# Shaping a nanobody interface against a DUF7673 protein

The starting design is a nanobody with this sequence: QVQLQESGGGLVQAGGSLRLSCTTSGFTSRIGLNSWFRQAPGEEREFVGAILSLIGSTDYADSVEGRFTISRDNAKNTFYLQMNSLKTEDTAVYYCARALAGTAVGRRPEDWDVWGQGTQVTVSS

Its target is a DUF7673 domain-containing protein, or one domain of it: MEDRVRFALEKLLNVAHGDSGQSRRVANFILAWWNAEVHGGFDLTDLANLDRDVCEDMVTVFAWLAREEDVVYPDAYKPEIIQIIRRWRPHIEID

The predicted pose of the binder on its target:
């Protein structure tokens, strides 16, 4: 993962740790990547309810994912993603 | 109630080096986004760079790229600005800043939540 994409992903992770509607929508994006079967997908119409810069960071991550030949996950950020799951999916068992 | 304090400013000759420190105190989230800004007299605050990751991903303004490096020491709750090959146009008050959880950060001063009081850097010819 190149630094430009990592930078975008880390900004999205920070947004998802908030408690706003935007935080929830960004969490949905990240968790759809992490494990959509368990956590659900990302509603594309939610892009209209996000700041432009947040949408551009999503496009950066998504464009990188679309060019990868193999399935890749953001494993380096697992601790941050676990916190997002605890906040936005409190019914899901983690450990 | 996060507080930031810059240190390490001073007078240095052009071509020299200086390292600034920003120490954090108070309650902080586990995800920390940290940046440096600077302000010359009569100017608005200007983005210098940011460190957005525990792994050290960084973003720099074009005017300082290749000369300045941001790093972090989580054990000391401190992040640094290493300034090399200093120029007279680098003369400014340098500020550190931090974004709180939920903030969508960018390169504008209003994109950052908590600010230090600043430290003066003067580069003489």
């Amino acid at each position: 993962m190149e630094d430009r994409v990592r930078f975008a992903l880390e900004k999205l992770l920070n947004v998802a740790h908030g408690d706003s509607g935007q935080s929830r929508r960004v969490a949905n994006f990240i968790l759809a990547w992490w494990n959509a079967e368990v956590h659900g997908g990302f509603d594309l119409t939610d892009l209209a309810n996000l700041d432009r810069d947040v949408c551009e960071d999503m496009v950066t991550v998504f464009a990188w994912l679309a060019r990868e030949e193999d399935v890749v996950y953001p494993d380096a950020y697992k601790p941050e993603i676990i916190q997002i799951i605890r906040r936005w999916r409190p019914h899901i068992e983690i450990d | 109630q996060v507080q930031l304090q810059e240190s390490g400013g001073g007078l240095v000759q052009a071509g020299g080096s200086l390292r600034l420190s920003c120490t954090t105190s108070g309650f902080t989230s586990r995800i920390g986004l940290n940046s440096w800004f600077r302000q010359a007299p009569g100017e608005e605050r200007e983005f210098v760079g940011a460190i957005l990751s525990l792994i050290g991903s960084t973003d720099y303004a074009d005017s300082v790229e290749g000369r300045f490096t941001i790093s972090r020491d989580n054990a000391k709750n401190t992040f640094y600005l290493q300034m090399n090959s200093l120029k007279t146009e680098d003369t400014a008050v340098y500020y550190c800043a931090r974004a709180l959880a939920g903030t969508a950060v960018g390169r504008r001063p209003e994109d950052w939540d908590v600010w230090g009081q600043g430290t003066q850097v003067t580069v003489s010819s």

Numbering runs sequentially along each chain, not by an antibody scheme. Structures and binding changes alike are computed predictions, not laboratory measurements.

All three binding loops meet a largely helical surface. In CDR1, I31 rests against target N14, H17 and E80, and L33 against target N14. In CDR2, L52 touches target F7 and E10, I55 meets target Y77, and D59 meets target F7. In CDR3, the backbone of L100, G102 and T103 hydrogen-bonds to target N14, while A101 and V105 contact target H17 and K11, respectively.

Each variant is built on, and compared with, the parent sequence: the best design so far.

## CDR2 and its neighbours

Against the parent sequence, D59T+V105I is predicted to make a far poorer binder. D59 normally lies against target F7 and V105 against target K11. Lost charge or added bulk could be responsible, but the variant has no reliable pose to examine.

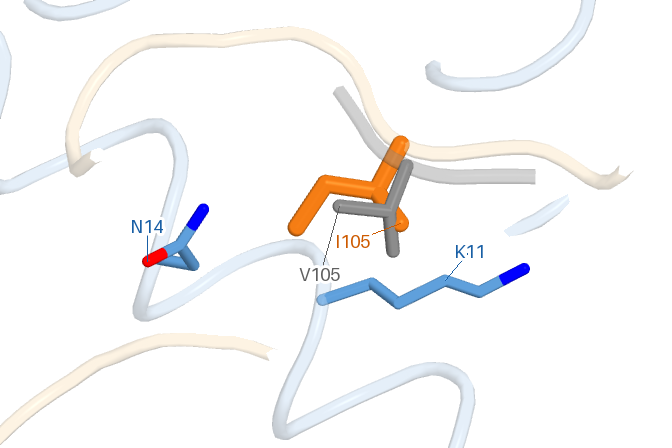
V105I beside target K11 and N14, with the old side chain gray, the new one orange and target residues blue. Here and below, any dashes link polar atoms that lie close in one sampled model; the discussion ignores those that don't recur across predictions.

Consider L52Y+S53D, which is expected to worsen binding. A large ring replaces the leucine against target F7 and E10, and an acid replaces a serine that grazes E10. Crowding and charge repulsion are both plausible, though the new contacts are uncertain.

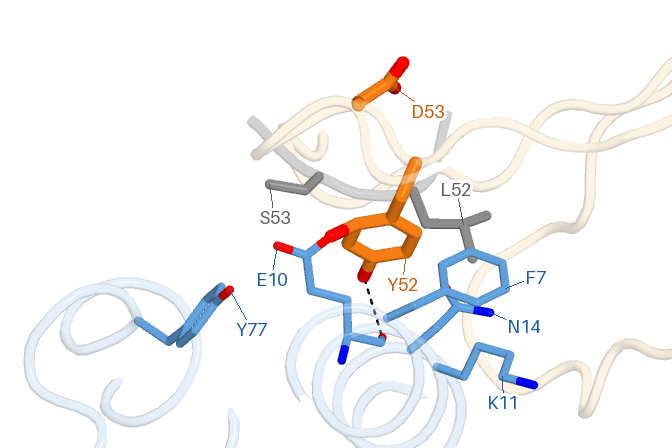
L52Y+S53D near target F7, E10 and Y77.

Predicted binding for L54Y is weaker than that of the parent sequence. L54 only brushes target E80, and the tyrosine cannot be placed reliably, so the contacts do not explain the loss.

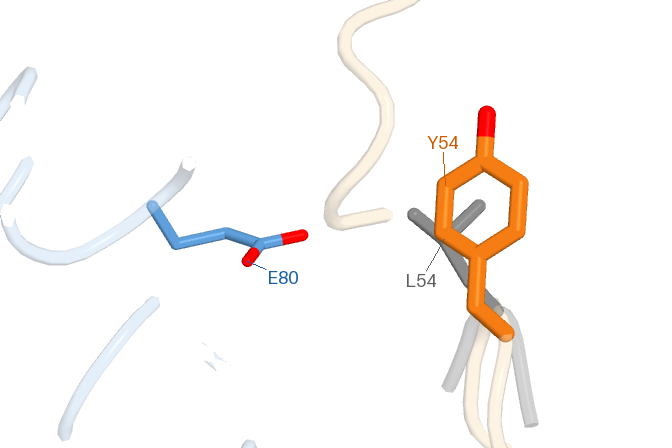
L54Y beside target E80.

L33Y+L52H is predicted to leave the nanobody a much poorer binder. Rigid, more polar rings replace L33, against target N14, and L52, against target F7 and E10. No dependable pose emerges, and either ring could fit badly.

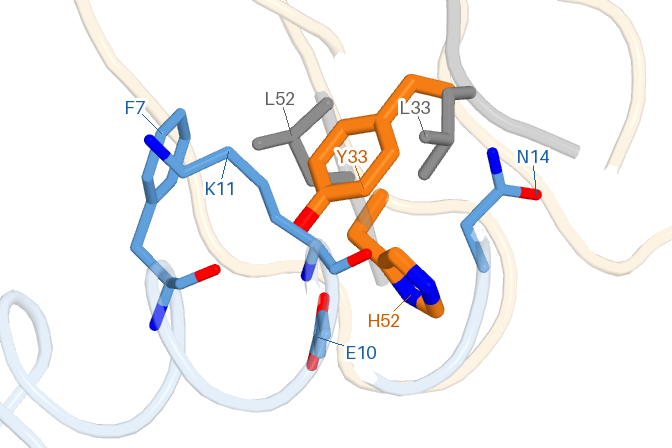
L33Y+L52H overlaid on the parent pose, near target F7, E10 and N14.

## CDR3 around target N14

Consider L100F+T103G, which sharply worsens modelled binding. Both original residues bond to target N14 through their backbones. Side chains influence backbone shape, so a bulkier phenylalanine or a floppier glycine might disturb those bonds.

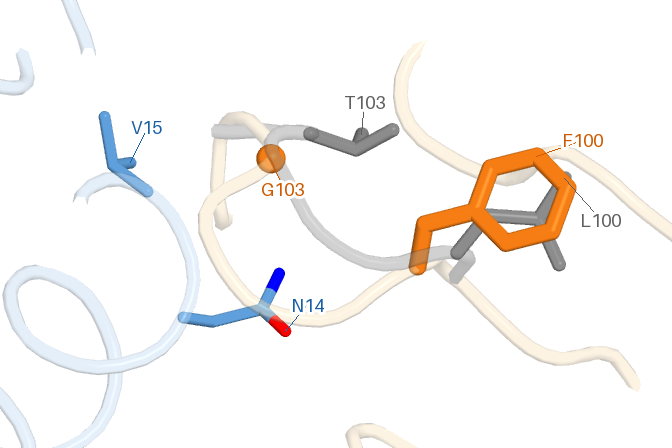
L100F+T103G overlaid on the parent pose, near target N14 and V15.

Predicted binding for G102S falls far below that of the parent sequence. G102 and target N14 share a hydrogen bond between their backbones, and the serine variant finds no convincing pose. So close an approach may leave no room for a side chain.

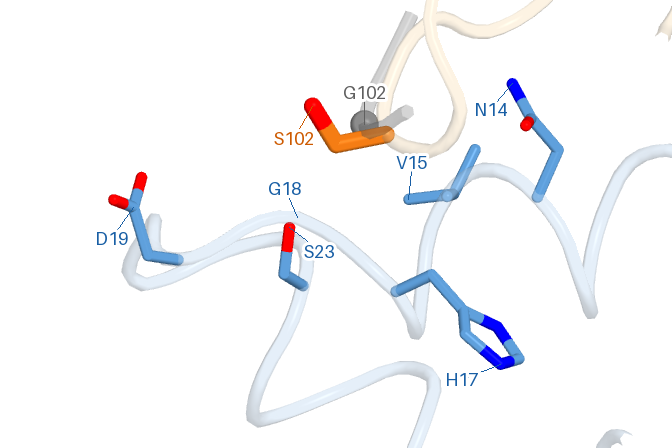
G102S overlaid on the parent pose, near target N14, V15 and G18.

## Across the helical face

Against the parent sequence, I31L+S53T is predicted to leave binding about unchanged. L31 touches target L13 and E80 in place of N14, H17 and E80, while T53 loses serine's faint contact with target E10. Leucine seems an adequate hydrophobic substitute, but the pair is not carried forward.

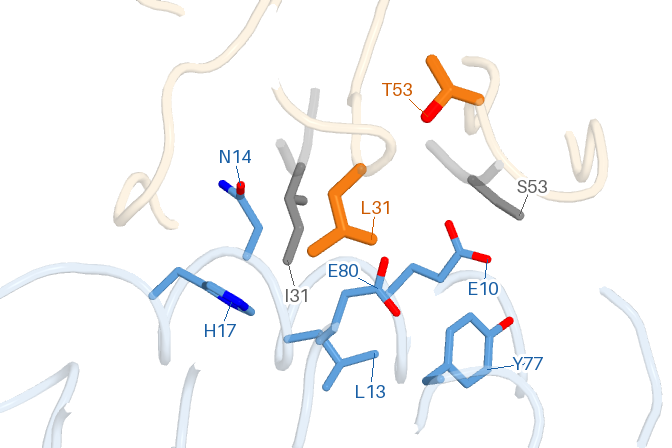
I31L+S53T near target E10, L13, N14, H17 and E80.

Consider G102A, which is expected to weaken binding greatly. Alanine adds only a methyl group where the binder's backbone meets target N14, yet the pose becomes uncertain. Either space is very tight or the loop may need backbone angles that favor glycine.

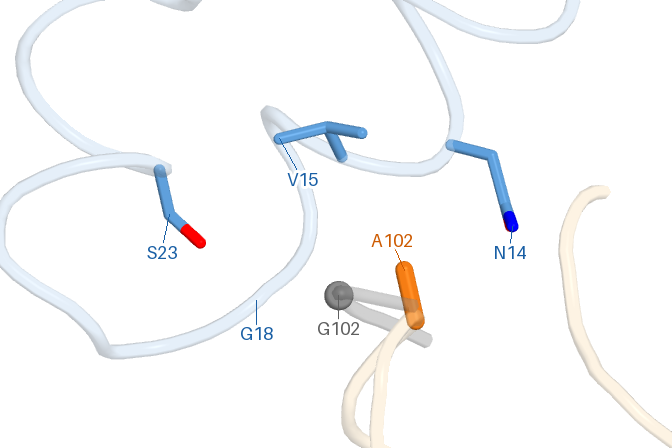
G102A near target N14, V15, G18 and S23.

Computed binding for L52N+L54Y is far worse than that of the parent sequence. A polar amide replaces the leucine on target F7 and E10, and no clear pose results. L54Y alone costs less, suggesting that N52 adds to the damage.

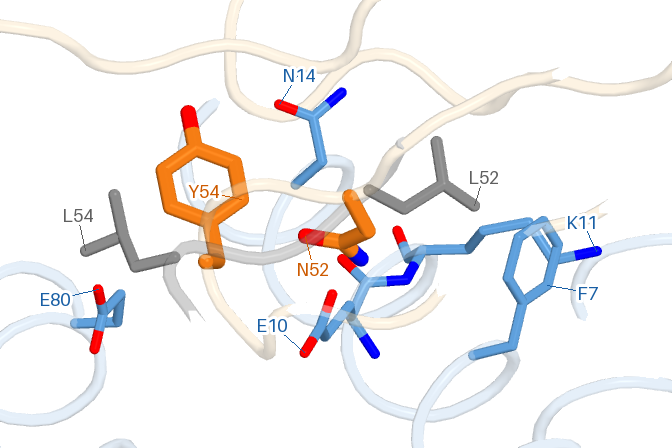
L52N+L54Y overlaid on the parent pose, near target F7, E10 and E80.

I31T is predicted to make a poorer binder. Threonine keeps isoleucine's branching but is smaller and more polar. Its placement is uncertain, though it may offer too little nonpolar surface to target N14, H17 and E80.

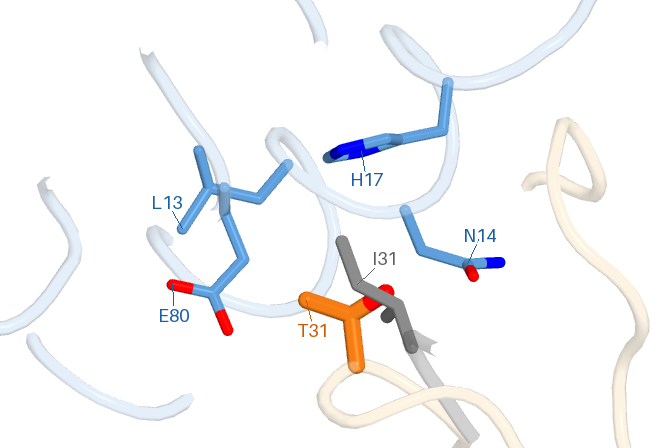
I31T near target L13, N14, H17 and E80.

Consider L54K+L100Y, which greatly worsens predicted binding. Lysine could in principle pair with target E80, which L54 grazes, but no trustworthy pose supports this. As with L100F, a ring might disturb the backbone bond to target N14, although neither mutation at 100 is tested alone.

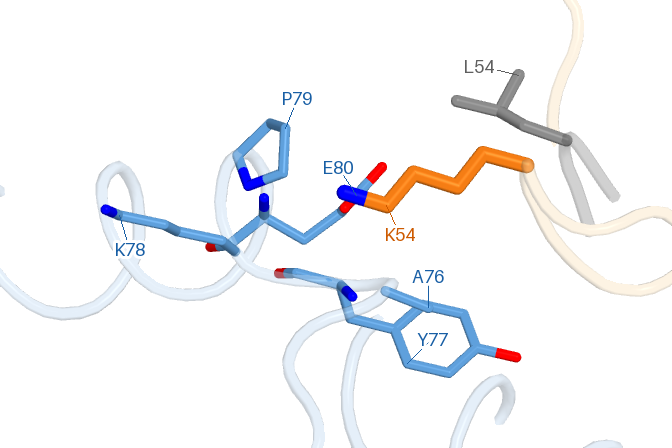
L54K overlaid on the parent pose, near target Y77, K78, P79 and E80.

## The CDR2 turn and the CDR3 flank

Predicted binding for I55G+A104V is better than that of the parent sequence. G55 gives up isoleucine's contact with target Y77 and lightly touches target R6 and E10. V104 settles against target V54, where alanine only skimmed target V15, D51 and V54. Elsewhere, binder S57 gains contact with target D3, and I31 loses target N14. A freer turn, fuller hydrophobic packing or both may help. This variant becomes the parent sequence.

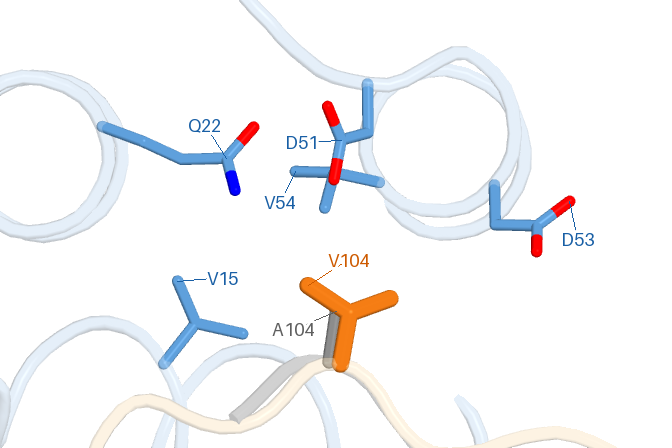
A104V near target V15, D51, D53 and V54.

Against this new parent sequence, L52S is predicted to make a far better binder. Leucine at this stage rests only on target F7; serine keeps that contact and also touches and hydrogen-bonds to target E10. Binder L33 gains target F7, while I31 trades target E80 for N14 and H17. A small hydroxyl-bearing side chain may let the loops seat closely in a way that the larger tyrosine, histidine and asparagine do not. L52S joins the parent sequence.

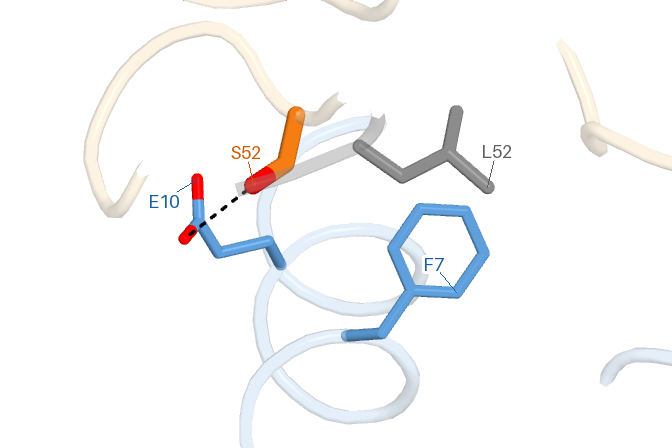
L52S beside target F7 and E10.

## Backbone contacts with target E10 and N14

Consider G102S on this background, where it again severely weakens modelled binding. Glycine still bonds to the backbone of target N14, and serine again leaves the pose unresolved. The mutations elsewhere apparently do not relax this constraint.

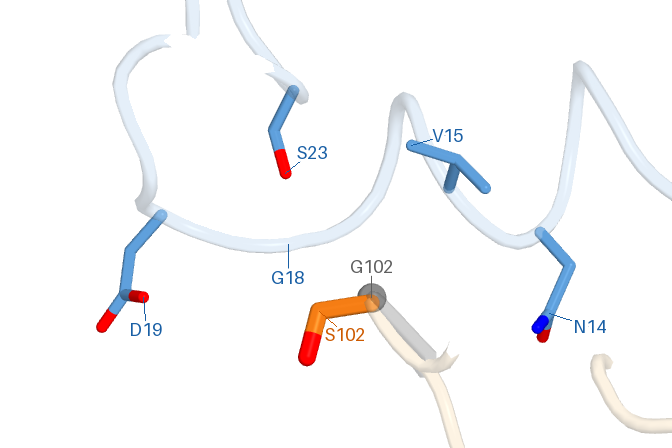
G102S near target N14, V15, G18 and S23.

Expected binding for G55V+G102L is far below that of the parent sequence. G55 now makes a backbone hydrogen bond to target E10, as G102 does to target N14. Branched side chains could obstruct either approach, and their effects cannot be separated here.

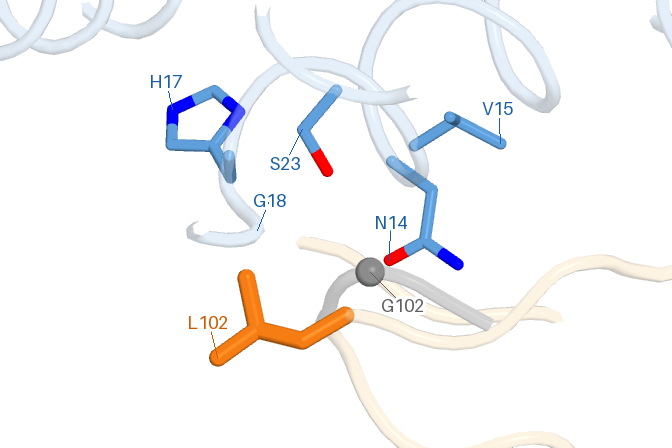
G102L near target N14, V15, H17 and G18.

## CDR1 and the adjoining CDR3

R30S is predicted to leave binding essentially unchanged. Arginine's salt bridge to target E80 gives way to a hydrogen bond from serine, suggesting that a neutral polar partner suffices. The parent sequence keeps R30.

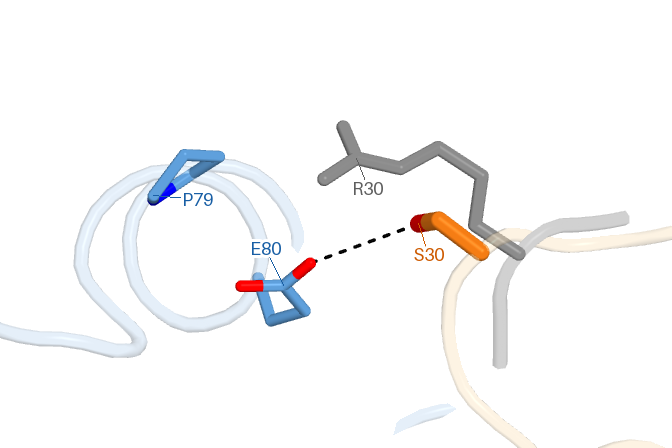
R30S beside target P79 and E80.

Consider I31N+L33Y, which is computed to bind much more weakly. I31 now lies against target L13, N14 and H17, and L33 against target F7, K11 and N14. The new pose is unreliable, but the loss echoes earlier variants with a polar residue at 31 or tyrosine at 33.

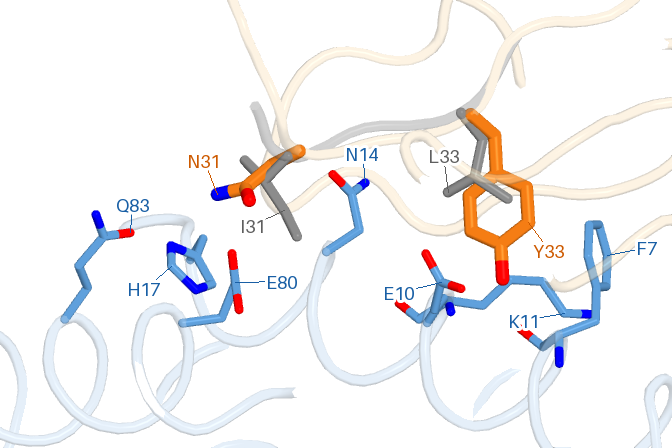
I31N+L33Y overlaid on the parent pose, near target F7, K11, N14 and H17.

Predicted binding for G102Q is far worse than that of the parent sequence. Glutamine can form hydrogen bonds of its own, yet no credible pose replaces glycine's close approach to target N14. Lack of room or backbone strain would fit every substitution tried here.

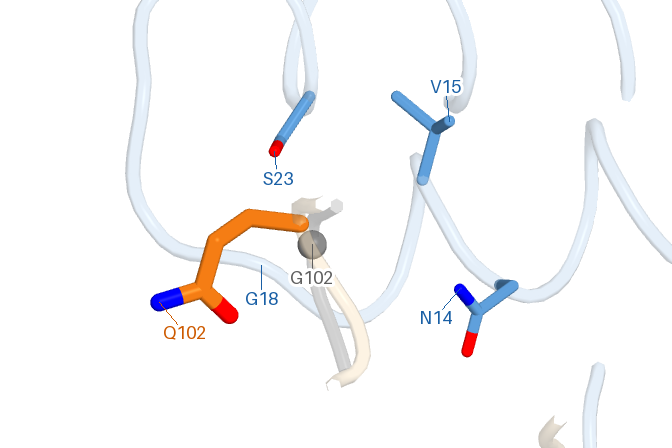
G102Q near target N14, V15, G18 and S23.

Against the parent sequence, G32Y+A101I is predicted to make a far poorer binder. G32 grazes target N14, whereas Y32 finds no lasting contact. A101 sits against target H17, whereas I101 only skims N14 and H17. Binder I31 shifts from target H17 to E80, L54 loses target E80, and S52 loses its hydrogen bond to target E10. The added bulk seems to shift the binder, and new contacts with target E10 from L33 and the S53 backbone apparently fail to compensate.

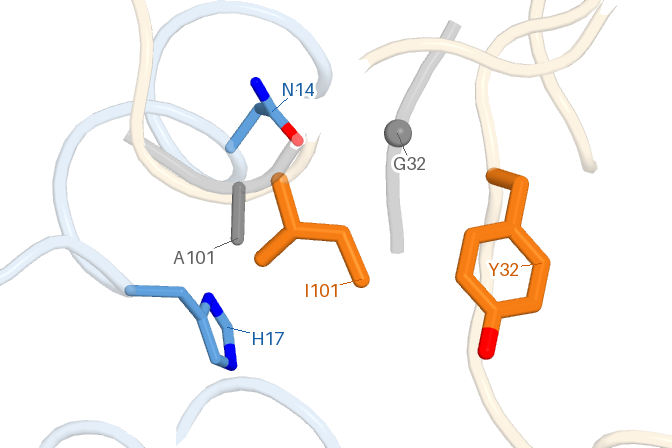
G32Y+A101I near target N14 and H17.

## What this target wants

The best design overall carries L52S+I55G+A104V: QVQLQESGGGLVQAGGSLRLSCTTSGFTSRIGLNSWFRQAPGEEREFVGAISSLGGSTDYADSVEGRFTISRDNAKNTFYLQMNSLKTEDTAVYYCARALAGTVVGRRPEDWDVWGQGTQVTVSS

It is predicted to bind far better than the start, with moderate confidence in the modelled interface.

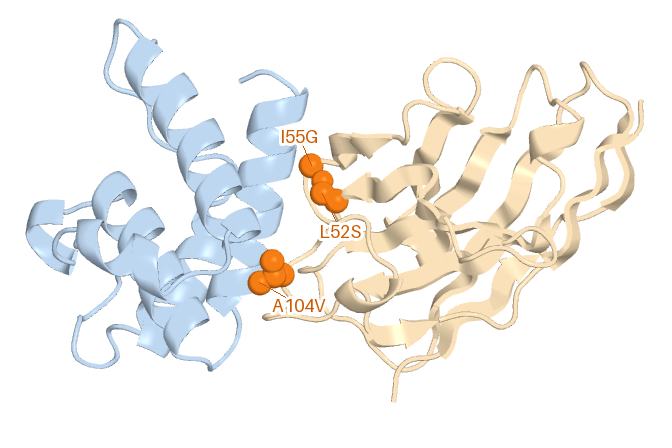
The whole final complex, with the target pale blue, the binder pale orange and side chains that differ from the start as orange spheres.

The predictions favor close backbone contact at two target residues. Target N14 takes hydrogen bonds from binder L100, G102 and T103, and glycine at 102 is the clearest requirement. Target E10 takes them from the backbone of binder L54 and G55, and from S52, where a small hydroxyl-bearing side chain brings the largest predicted gain.

Around these, the predictions favor modest aliphatic side chains: isoleucine or leucine at 31 against target L13, L33 across target F7, K11 and N14, A101 on target H17, and V105 on target K11. V104, on target V54, shares its credit with G55. Polar contacts complete the interface, with binder S57 and T58 bonding to target D3 and either arginine or serine at 30 serving target E80. Binder D111 sits near the like-charged target D53, an untested possible liability.

The predictions argue against replacing G102, making position 31 polar or putting tyrosine at 54. Larger side chains at 32, 33, 52, 100 and 101 also look unfavorable, although that evidence comes only from paired mutations.